Antibody Fv mutations against an Enterobacteriaceae cytoplasmic protein

The target, a cytoplasmic protein from Enterobacteriaceae: MLAKYINMALLDSEPSATCQSETERDELSEVVKITSTWTFPDGVVIQCIREDELFQESVNQCPECWINWTVIESAGFPVLPRQKNFFNFCQQRFWLRKNIEIYHDT

The starting Fv, numbered sequentially along each chain: VH: EVQLVESGGGLVQPGGSLRLSCAASGFTISDDEMHWVRQAPGKGLEWVAKIHTNFSPIYYADSVKGRFTISADTSKNTAYLQMNSLRAEDTAVYYCSREDGDSADDRMDYWGQGTLVTVSS VL: DIQMTQSPSSLSASVGDRVTITCRASQDIYYDLAWYQQKPGKAPKLLIYSTDYLESGVPSRFSGSRSGTDFTLTISSLQPEDFATYYCQQSFWRRGITFGQGTKVEIK

The predicted pose of the binder on its target:
């Protein structure tokens, strides 16, 4: 389950996992792009690409933030889905809660 | 059973306005992404707009940005497409579709039957 | 802005033939590609999502594959009900969605 690995990455709950991150700032297009790659001890590798707008003026609780998670290496496990996009952190949180509950019950 | 029913299509003059409705049943639209996809006569599919009522910004194809507005009324379980400043090239069958937000990305698993919009003088 | 180039635009085939339709993305979309079937006067129907996952109720003669940015829909043994137009769709684009231009499969 991709949701399991995302949750472990976001909570930093797997001490043997490693993360490498790169940040690209483009002030002309007003975007910060962060690429984070997690390698887990079972050999699974997932990558997160996150784009934040530099001068966001939204006052709502879920400002726009493009987030992509991609399975780079599944290490022979059924890590599904292979990709997942979110357009803000609230959508990500909602999806993770639903998919963690399903995973936990099975 | 999941169903989507579009309505509100018709004949309209260039520069006119029309509002399409997509009535949903068998699921709650607040949990999913709703899309409008159009198809001009004899042409391919063109994505128009998407909305997630709770969590996402609204997105539009460049061809309709500033003229069309997607919205939803969760109390009526209905999505809408307000079309203003209509042009001849907006003539198409308009489909609404559901993207299941709980599974894989951009899995448009249910589609309505479509409603025809004709923009002609 | 991701362009999807579908080929061929049309093909003629006989019942029982193996049919292959290709879709090329203008940049890497990893596995984020779906295939739809559309018959005249009908709404599109989802066949395959995430490159190679068969939607429920879709016959196993349909399959999908990926090689880099090239995606392939295969019908292993064409049936009379498979004469239709097929569209690929990417969903990796940050602000929207792109369909290929379609491939019409006609009886020979």
């Amino acid at each position: 389950m991709l949701a399991k690995y995302i949750n472990m990455a976001l909570l930093d709950s797997e001490p043997s996992a490693t993360c490498q991150s790169e940040t690209e700032r483009d002030e002309l297009s007003e975007v910060v792009k962060i690429t984070s790659t997690w390698t887990f001890p079972d050999g699974v590798v997932i990558q997160c690409i996150r784009e934040d707008e530099l001068f966001q003026e939204s006052v709502n609780q879920c400002p726009e933030c493009w987030i992509n998670w991609t399975v780079i290496e599944s290490a022979g496990f059924p890590v599904l889905p292979r990709q997942k996009n979110f357009f803000n952190f609230c959508q990500q949180r909602f999806w993770l809660r639903k998919n963690i509950e399903i995973y936990h019950d099975t | 059973e999941v169903q989507l029913v579009e309505s509100g299509g018709g004949l309209v003059q260039p520069g006119g306005s029309l509002r399409l409705s997509c009535a949903a049943s068998g699921f709650t639209i607040s949990d999913d992404e709703m899309h409008w996809v159009r198809q001009a006569p004899g042409k391919g599919l063109e994505w128009v707009a998407k909305i997630h009522t709770n969590f996402s910004p609204i997105y539009y194809a460049d061809s309709v940005k500033g003229r069309f507005t997607i919205s939803a009324d969760t109390s009526k379980n209905t999505a809408y497409l307000q079309m203003n400043s209509l042009r001849a090239e907006d003539t198409a069958v308009y489909y609404c579709s559901r993207e299941d937000g709980d599974s894989a990305d951009d899995r448009m698993d249910y589609w309505g039957q479509g409603t025809l919009v004709t923009v002609s003088s | 802005d991701i362009q999807m180039t579908q080929s061929p635009s049309s093909l003629s085939a006989s019942v029982g033939d193996r049919v292959t339709i290709t879709c090329r993305a203008s940049q890497d979309i990893y596995y984020d590609l779906a295939w739809y079937q559309q018959k005249p006067g009908k709404a599109p129907k989802l066949l395959i999502y995430s490159t190679d996952y068969l939607e429920s109720g879709v016959p196993s003669r349909f399959s999908g594959s990926r090689s880099g940015t090239d995606f392939t829909l295969t019908i292993s043994s064409l049936q009379p009900e498979d004469f239709a137009t097929y569209y690929c769709q990417q969903s990796f684009w940050r602000r929207g969605i792109t369909f290929g231009q379609g491939t019409k499969v006609e009886i020979k």

All structures and changes in binding described here are computed, and none has been checked by experiment.

1. What does mutating light phenylalanine 92 to proline do in CDR-L3, where the ring rests on target Trp66 and Asn68? Result: The variant ranks lower than the starting design, which remains the current lead. No reliable pose emerges. Proline probably covers less of this strand surface and may distort the loop.

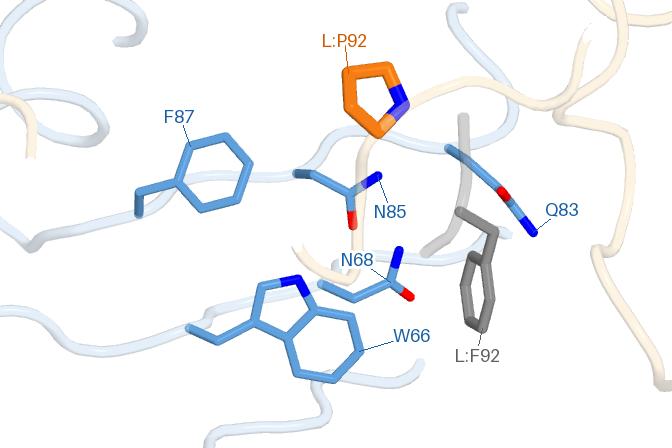
Light phenylalanine 92 to proline near target Trp66 and Asn68, overlaid on the earlier pose, with the old side chain gray, the new one orange and target residues blue. Only one of the repeated predictions is pictured each time, with dashes for its possible hydrogen bonds; the text goes by what most predictions agree on, which may be fewer bonds.

2. Heavy Pro57 in CDR-H2 touches target Phe87. What follows from mutating proline 57 to phenylalanine? Result: Predicted affinity rises, and this becomes the current lead. The new ring keeps the Phe87 contact and also reaches target Gln91, so it likely buries more surface between the target's loop and helix.

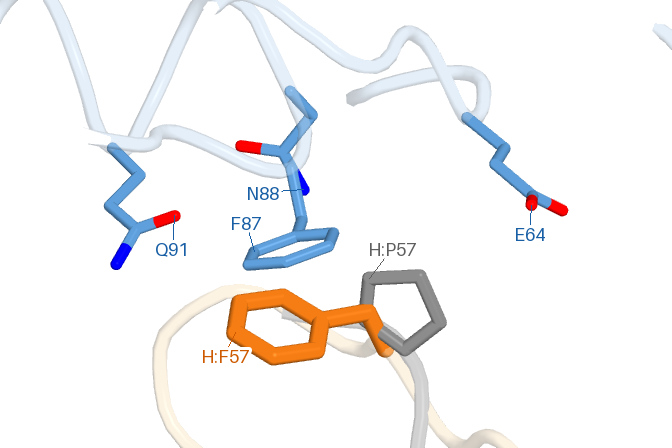
Heavy proline 57 to phenylalanine, with target Phe87 and Gln91.

3. How do heavy phenylalanine 55 to tyrosine and light serine 91 to tyrosine fare together? The phenylalanine lies against target helix residues Cys90, Gln91 and Phe94, and the serine's backbone hydrogen-bonds to target Asn85. Result: The pair ranks far lower and is dropped. The pose is uncertain; either larger side chain could crowd the interface.

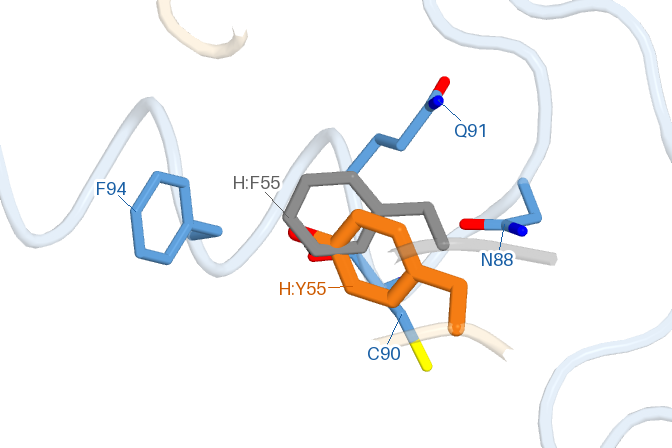
Heavy phenylalanine 55 to tyrosine, with target Cys90, Gln91 and Phe94.

4. This step combines light tyrosine 30 to histidine with light arginine 94 to lysine. The tyrosine touches target Gln47, Thr70 and Ile72, while the arginine contacts target Trp66 and forms salt bridges with Glu51, Glu53 and Glu64. How does the pair compare? Result: It is predicted to bind worse and is not kept. Light His30 touches only target Ile49, and light Lys94 bridges only to Glu53. Either loss could be responsible.

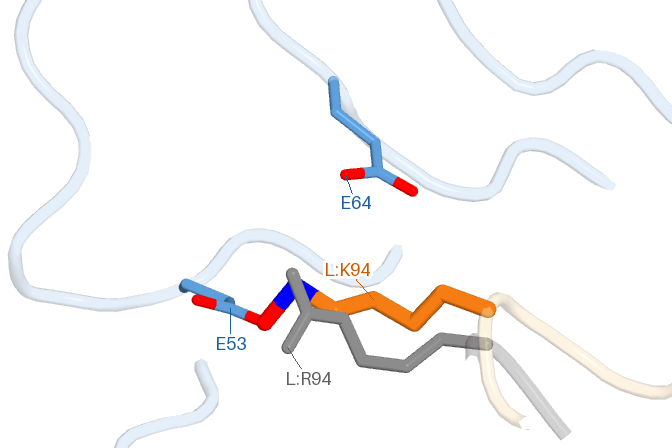
Light arginine 94 to lysine near target Glu53 and Glu64, with the old binder overlaid on the new pose.

5. What about light arginine 94 to lysine alone, facing the same target glutamates and Trp66? Result: Predicted affinity falls, so the arginine stays. No dependable pose is found, but charge alone seems insufficient. Arginine's broad guanidinium group can engage several carboxylates more readily than lysine's single amine.

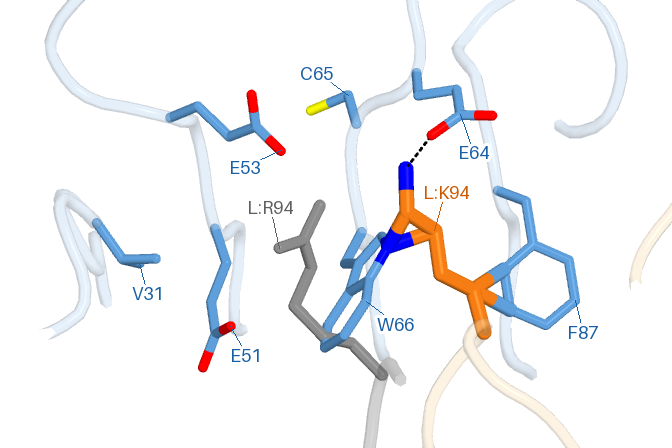
Light arginine 94 to lysine, with target Glu51, Glu53, Glu64 and Trp66.

6. Heavy Phe57 contacts target Phe87 and Gln91, and light Ser91 bonds to target Asn85. What happens with heavy phenylalanine 57 to arginine plus light serine 91 to glycine? Result: The variant ranks lower, leaving the current lead in place. The arginine touches target Glu64, Phe87 and the Cys62 backbone but misses Gln91, while the glycine makes no lasting contact. Lost ring packing or a looser CDR-L3 could each contribute.

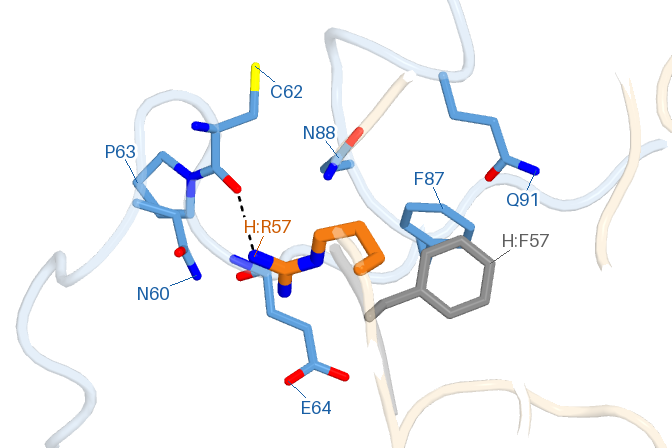
Heavy phenylalanine 57 to arginine, with target Cys62, Glu64, Phe87 and Gln91.

7. What is the effect of heavy phenylalanine 55 to glutamine, where the ring meets target Cys90, Gln91 and Phe94? Result: The design is predicted to bind worse and is set aside. Its pose is unresolved, though a flexible amide is plausibly a poor partner for this largely nonpolar helix face.

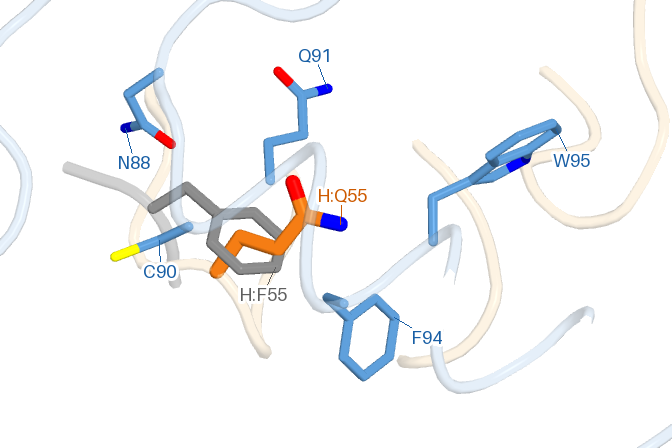
Heavy phenylalanine 55 to glutamine, with target Cys90, Gln91 and Phe94.

8. Light Trp93 in CDR-L3 has no consistent contact with the target. How does tryptophan 93 to serine fare? Result: It ranks higher and becomes the current lead. The serine only grazes target Trp66, and some contacts elsewhere disappear, so the contacts do not explain the gain. Removing bulk may help the loop settle.

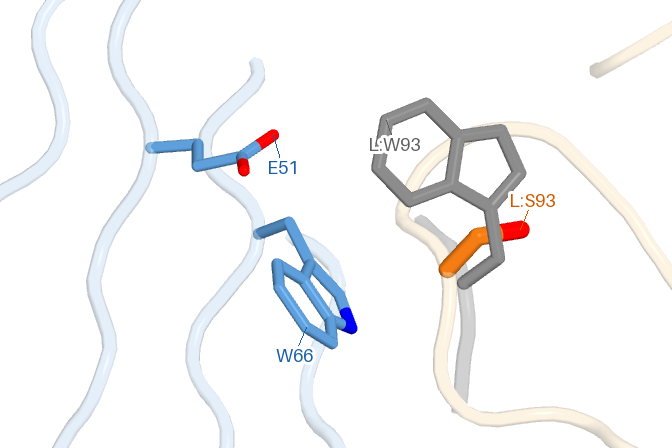
Light tryptophan 93 to serine, with target Glu51 and Trp66.

9. What comes of heavy aspartate 102 to serine, at a CDR-H3 position that forms a salt bridge with target Lys98? Result: Predicted affinity is about unchanged, and the aspartate is retained. The serine scarcely reaches Lys98, but heavy Asp106 gains a salt bridge with target Lys84, which may compensate.

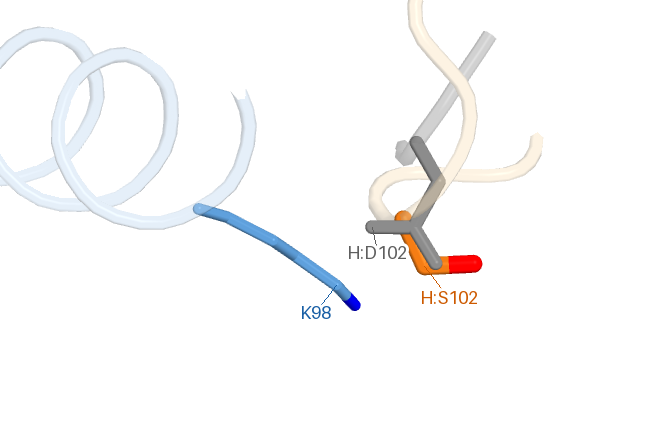
Heavy aspartate 102 to serine, with target Lys98.

10. What does heavy phenylalanine 57 to glutamate do where the ring lies on target Phe87 and Gln91? Result: Predicted affinity falls sharply, and the mutation is discarded. No trustworthy pose is obtained. A carboxylate likely replaces aromatic packing poorly and may be repelled by nearby target Glu64.

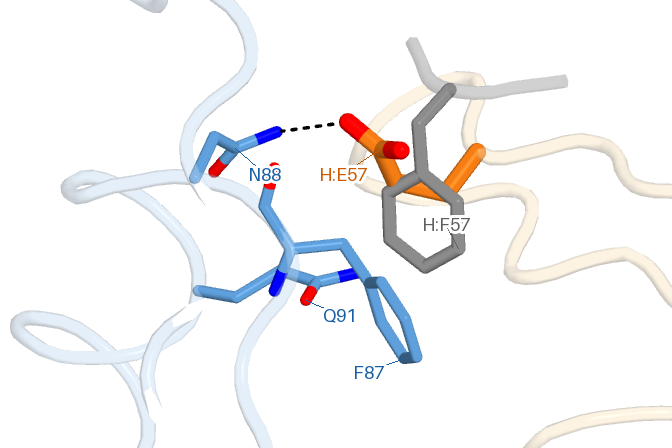
Heavy phenylalanine 57 to glutamate, with target Phe87 and Gln91.

11. This step pairs heavy tyrosine 59 to valine with heavy glycine 101 to glutamine. The tyrosine contacts target Glu64 and Phe87, and the glycine only brushes target Lys84 and Trp95. What is the outcome? Result: The pair is predicted to bind better and forms the current lead. Valine keeps Phe87 but gives up Glu64, while glutamine hydrogen-bonds to target Gln91 and makes a backbone bond with Lys84. These bonds may help, although neither mutation is tested alone.

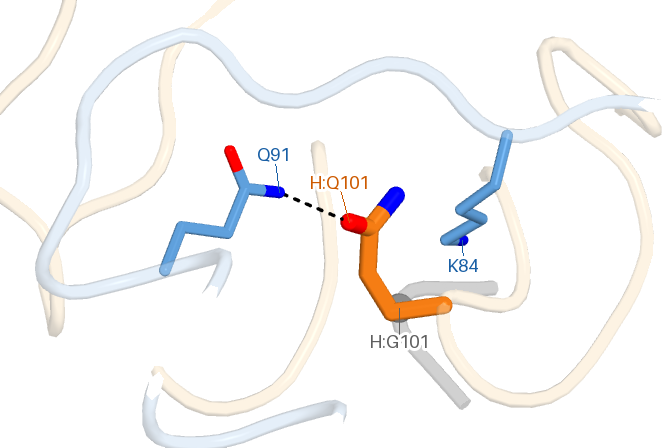
Heavy glycine 101 to glutamine, with target Lys84 and Gln91.

12. Light Tyr31 in CDR-L1 leans on target Thr70 and Arg82 and makes a backbone bond to Gln83. How does tyrosine 31 to glutamate compare? Result: It ranks far lower and is rejected. The glutamate keeps the backbone bond and gains a salt bridge with Arg82 but loses Thr70. The ring's packing is apparently worth more than the charge pair.

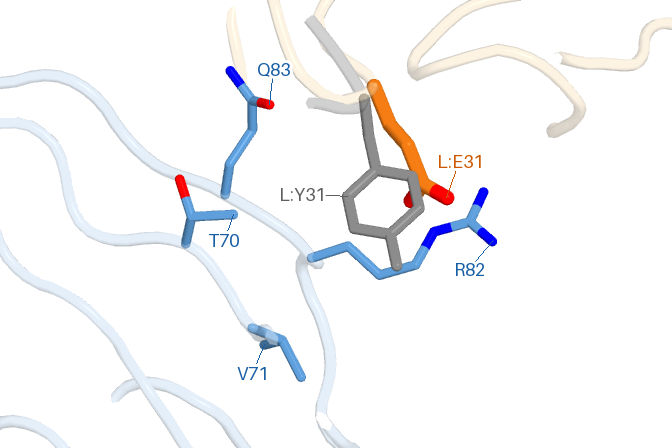
Light tyrosine 31 to glutamate, with target Thr70, Arg82 and Gln83.

13. What do light isoleucine 29 to glutamate and light phenylalanine 92 to tyrosine do together? The isoleucine's backbone bonds to target Gln83, and the phenylalanine covers target Ile49, Trp66 and Asn68. Result: Predicted affinity falls steeply, so neither is carried forward. The glutamate loses steady contact, and the tyrosine retains only Asn68. A disturbed CDR-L1 or an ill-fitting hydroxyl could be the cause.

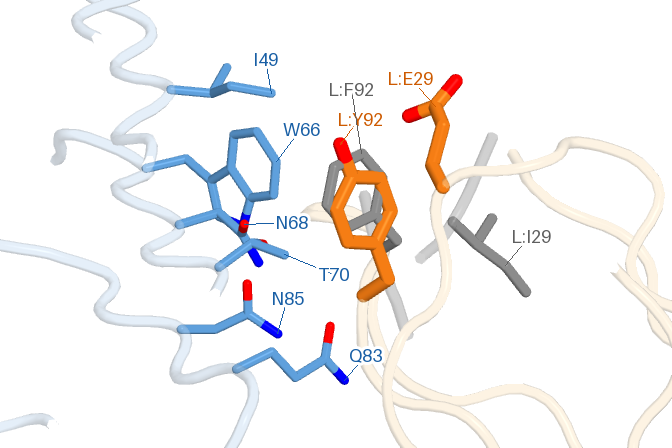
Light isoleucine 29 to glutamate and phenylalanine 92 to tyrosine, with target Ile49, Trp66, Asn68 and Gln83.

14. How does light phenylalanine 92 to isoleucine fare on that same patch of target Ile49, Trp66 and Asn68? Result: The variant is predicted to bind much worse, and the current lead stands. Isoleucine touches Trp66 and adds a backbone bond to it, but loses the other two. The patch seems to need a flat ring as well as hydrophobicity.

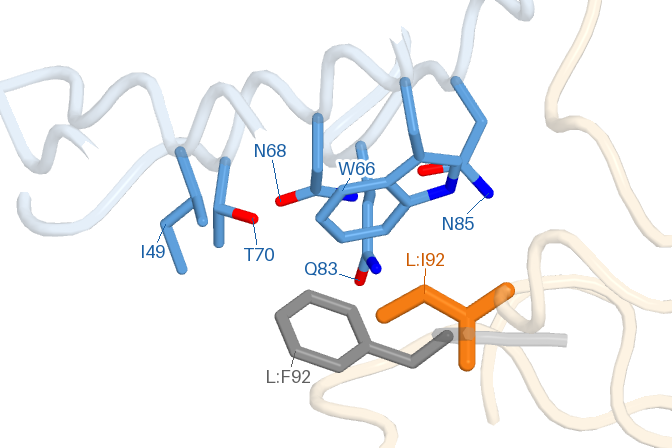
Light phenylalanine 92 to isoleucine, with target Ile49, Trp66 and Asn68.

15. Light Arg94 now touches target Val31 and Trp66 and forms salt bridges with Glu51 and Glu53. What follows from arginine 94 to leucine? Result: The design ranks lower and is not adopted. Leucine nestles against target Trp66 and Phe87, but this probably cannot repay the lost salt bridges.

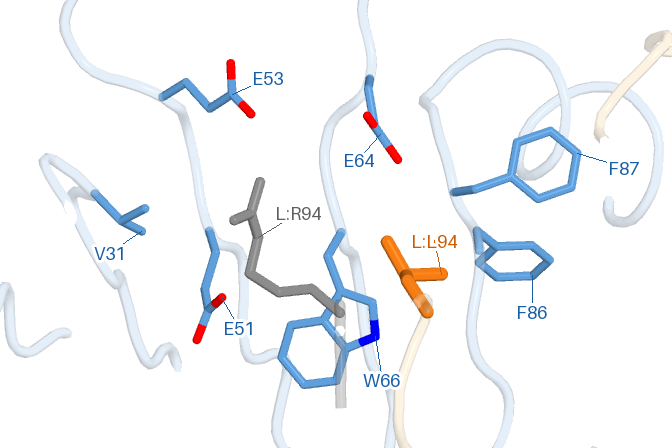
Light arginine 94 to leucine, with target Glu51, Glu53, Trp66 and Phe87.

16. What happens with heavy serine 103 to glutamine, at a CDR-H3 position in faint contact with target Lys84? Result: Predicted affinity rises, making this the current lead. The glutamine hydrogen-bonds to target Asn99, and heavy Asp102 gains a backbone bond to target Trp95. The longer side chain likely helps anchor the loop to the helix.

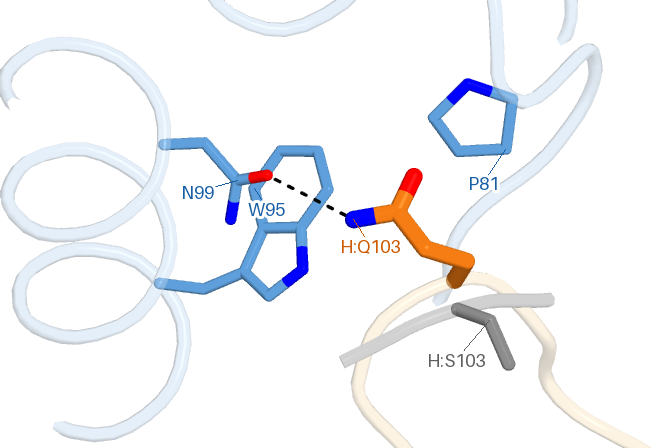
Heavy serine 103 to glutamine, with target Trp95 and Asn99.

The design from step 16 is the best overall. It ranks far higher than the start, has a confidently predicted interface, and carries heavy Phe57, Val59, Gln101 and Gln103 with light Ser93.

Its sequence: VH: EVQLVESGGGLVQPGGSLRLSCAASGFTISDDEMHWVRQAPGKGLEWVAKIHTNFSFIVYADSVKGRFTISADTSKNTAYLQMNSLRAEDTAVYYCSREDQDQADDRMDYWGQGTLVTVSS VL: DIQMTQSPSSLSASVGDRVTITCRASQDIYYDLAWYQQKPGKAPKLLIYSTDYLESGVPSRFSGSRSGTDFTLTISSLQPEDFATYYCQQSFSRRGITFGQGTKVEIK

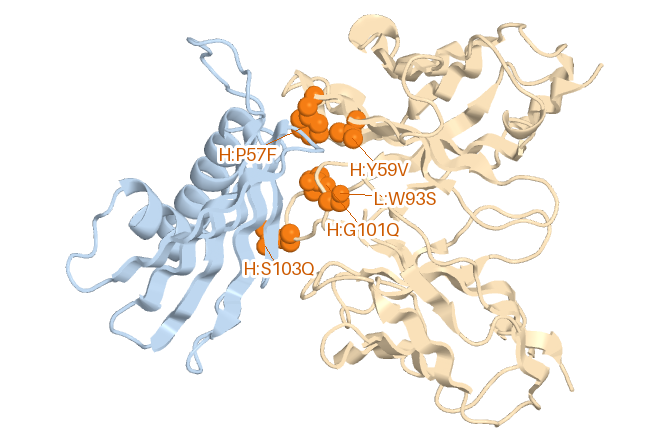
The final complex, with the target pale blue, the binder pale orange and the mutated side chains as orange spheres.

For this target, the predictions favor aromatic rings at four positions: heavy Phe55 against target Cys90 and Phe94, heavy Phe57 against Phe87 and Gln91, light Tyr31 against Thr70 and Arg82, and light Phe92 across Ile49, Trp66 and Asn68. They also favor arginine at light 94, facing target Glu51 and Glu53.

On the polar surface, they favor glutamine at heavy 103, reaching target Asn99, and glutamine at heavy 101 in combination with valine at heavy 59. Heavy Asp105 bonds to target Lys84 and Asn85 in both the starting and final models, though it is never varied. A small residue suits light 93, and heavy 102 tolerates serine.

The predictions argue against trading the four rings for charged, polar or smaller side chains, even when a new salt bridge results, and against lysine or leucine at light 94.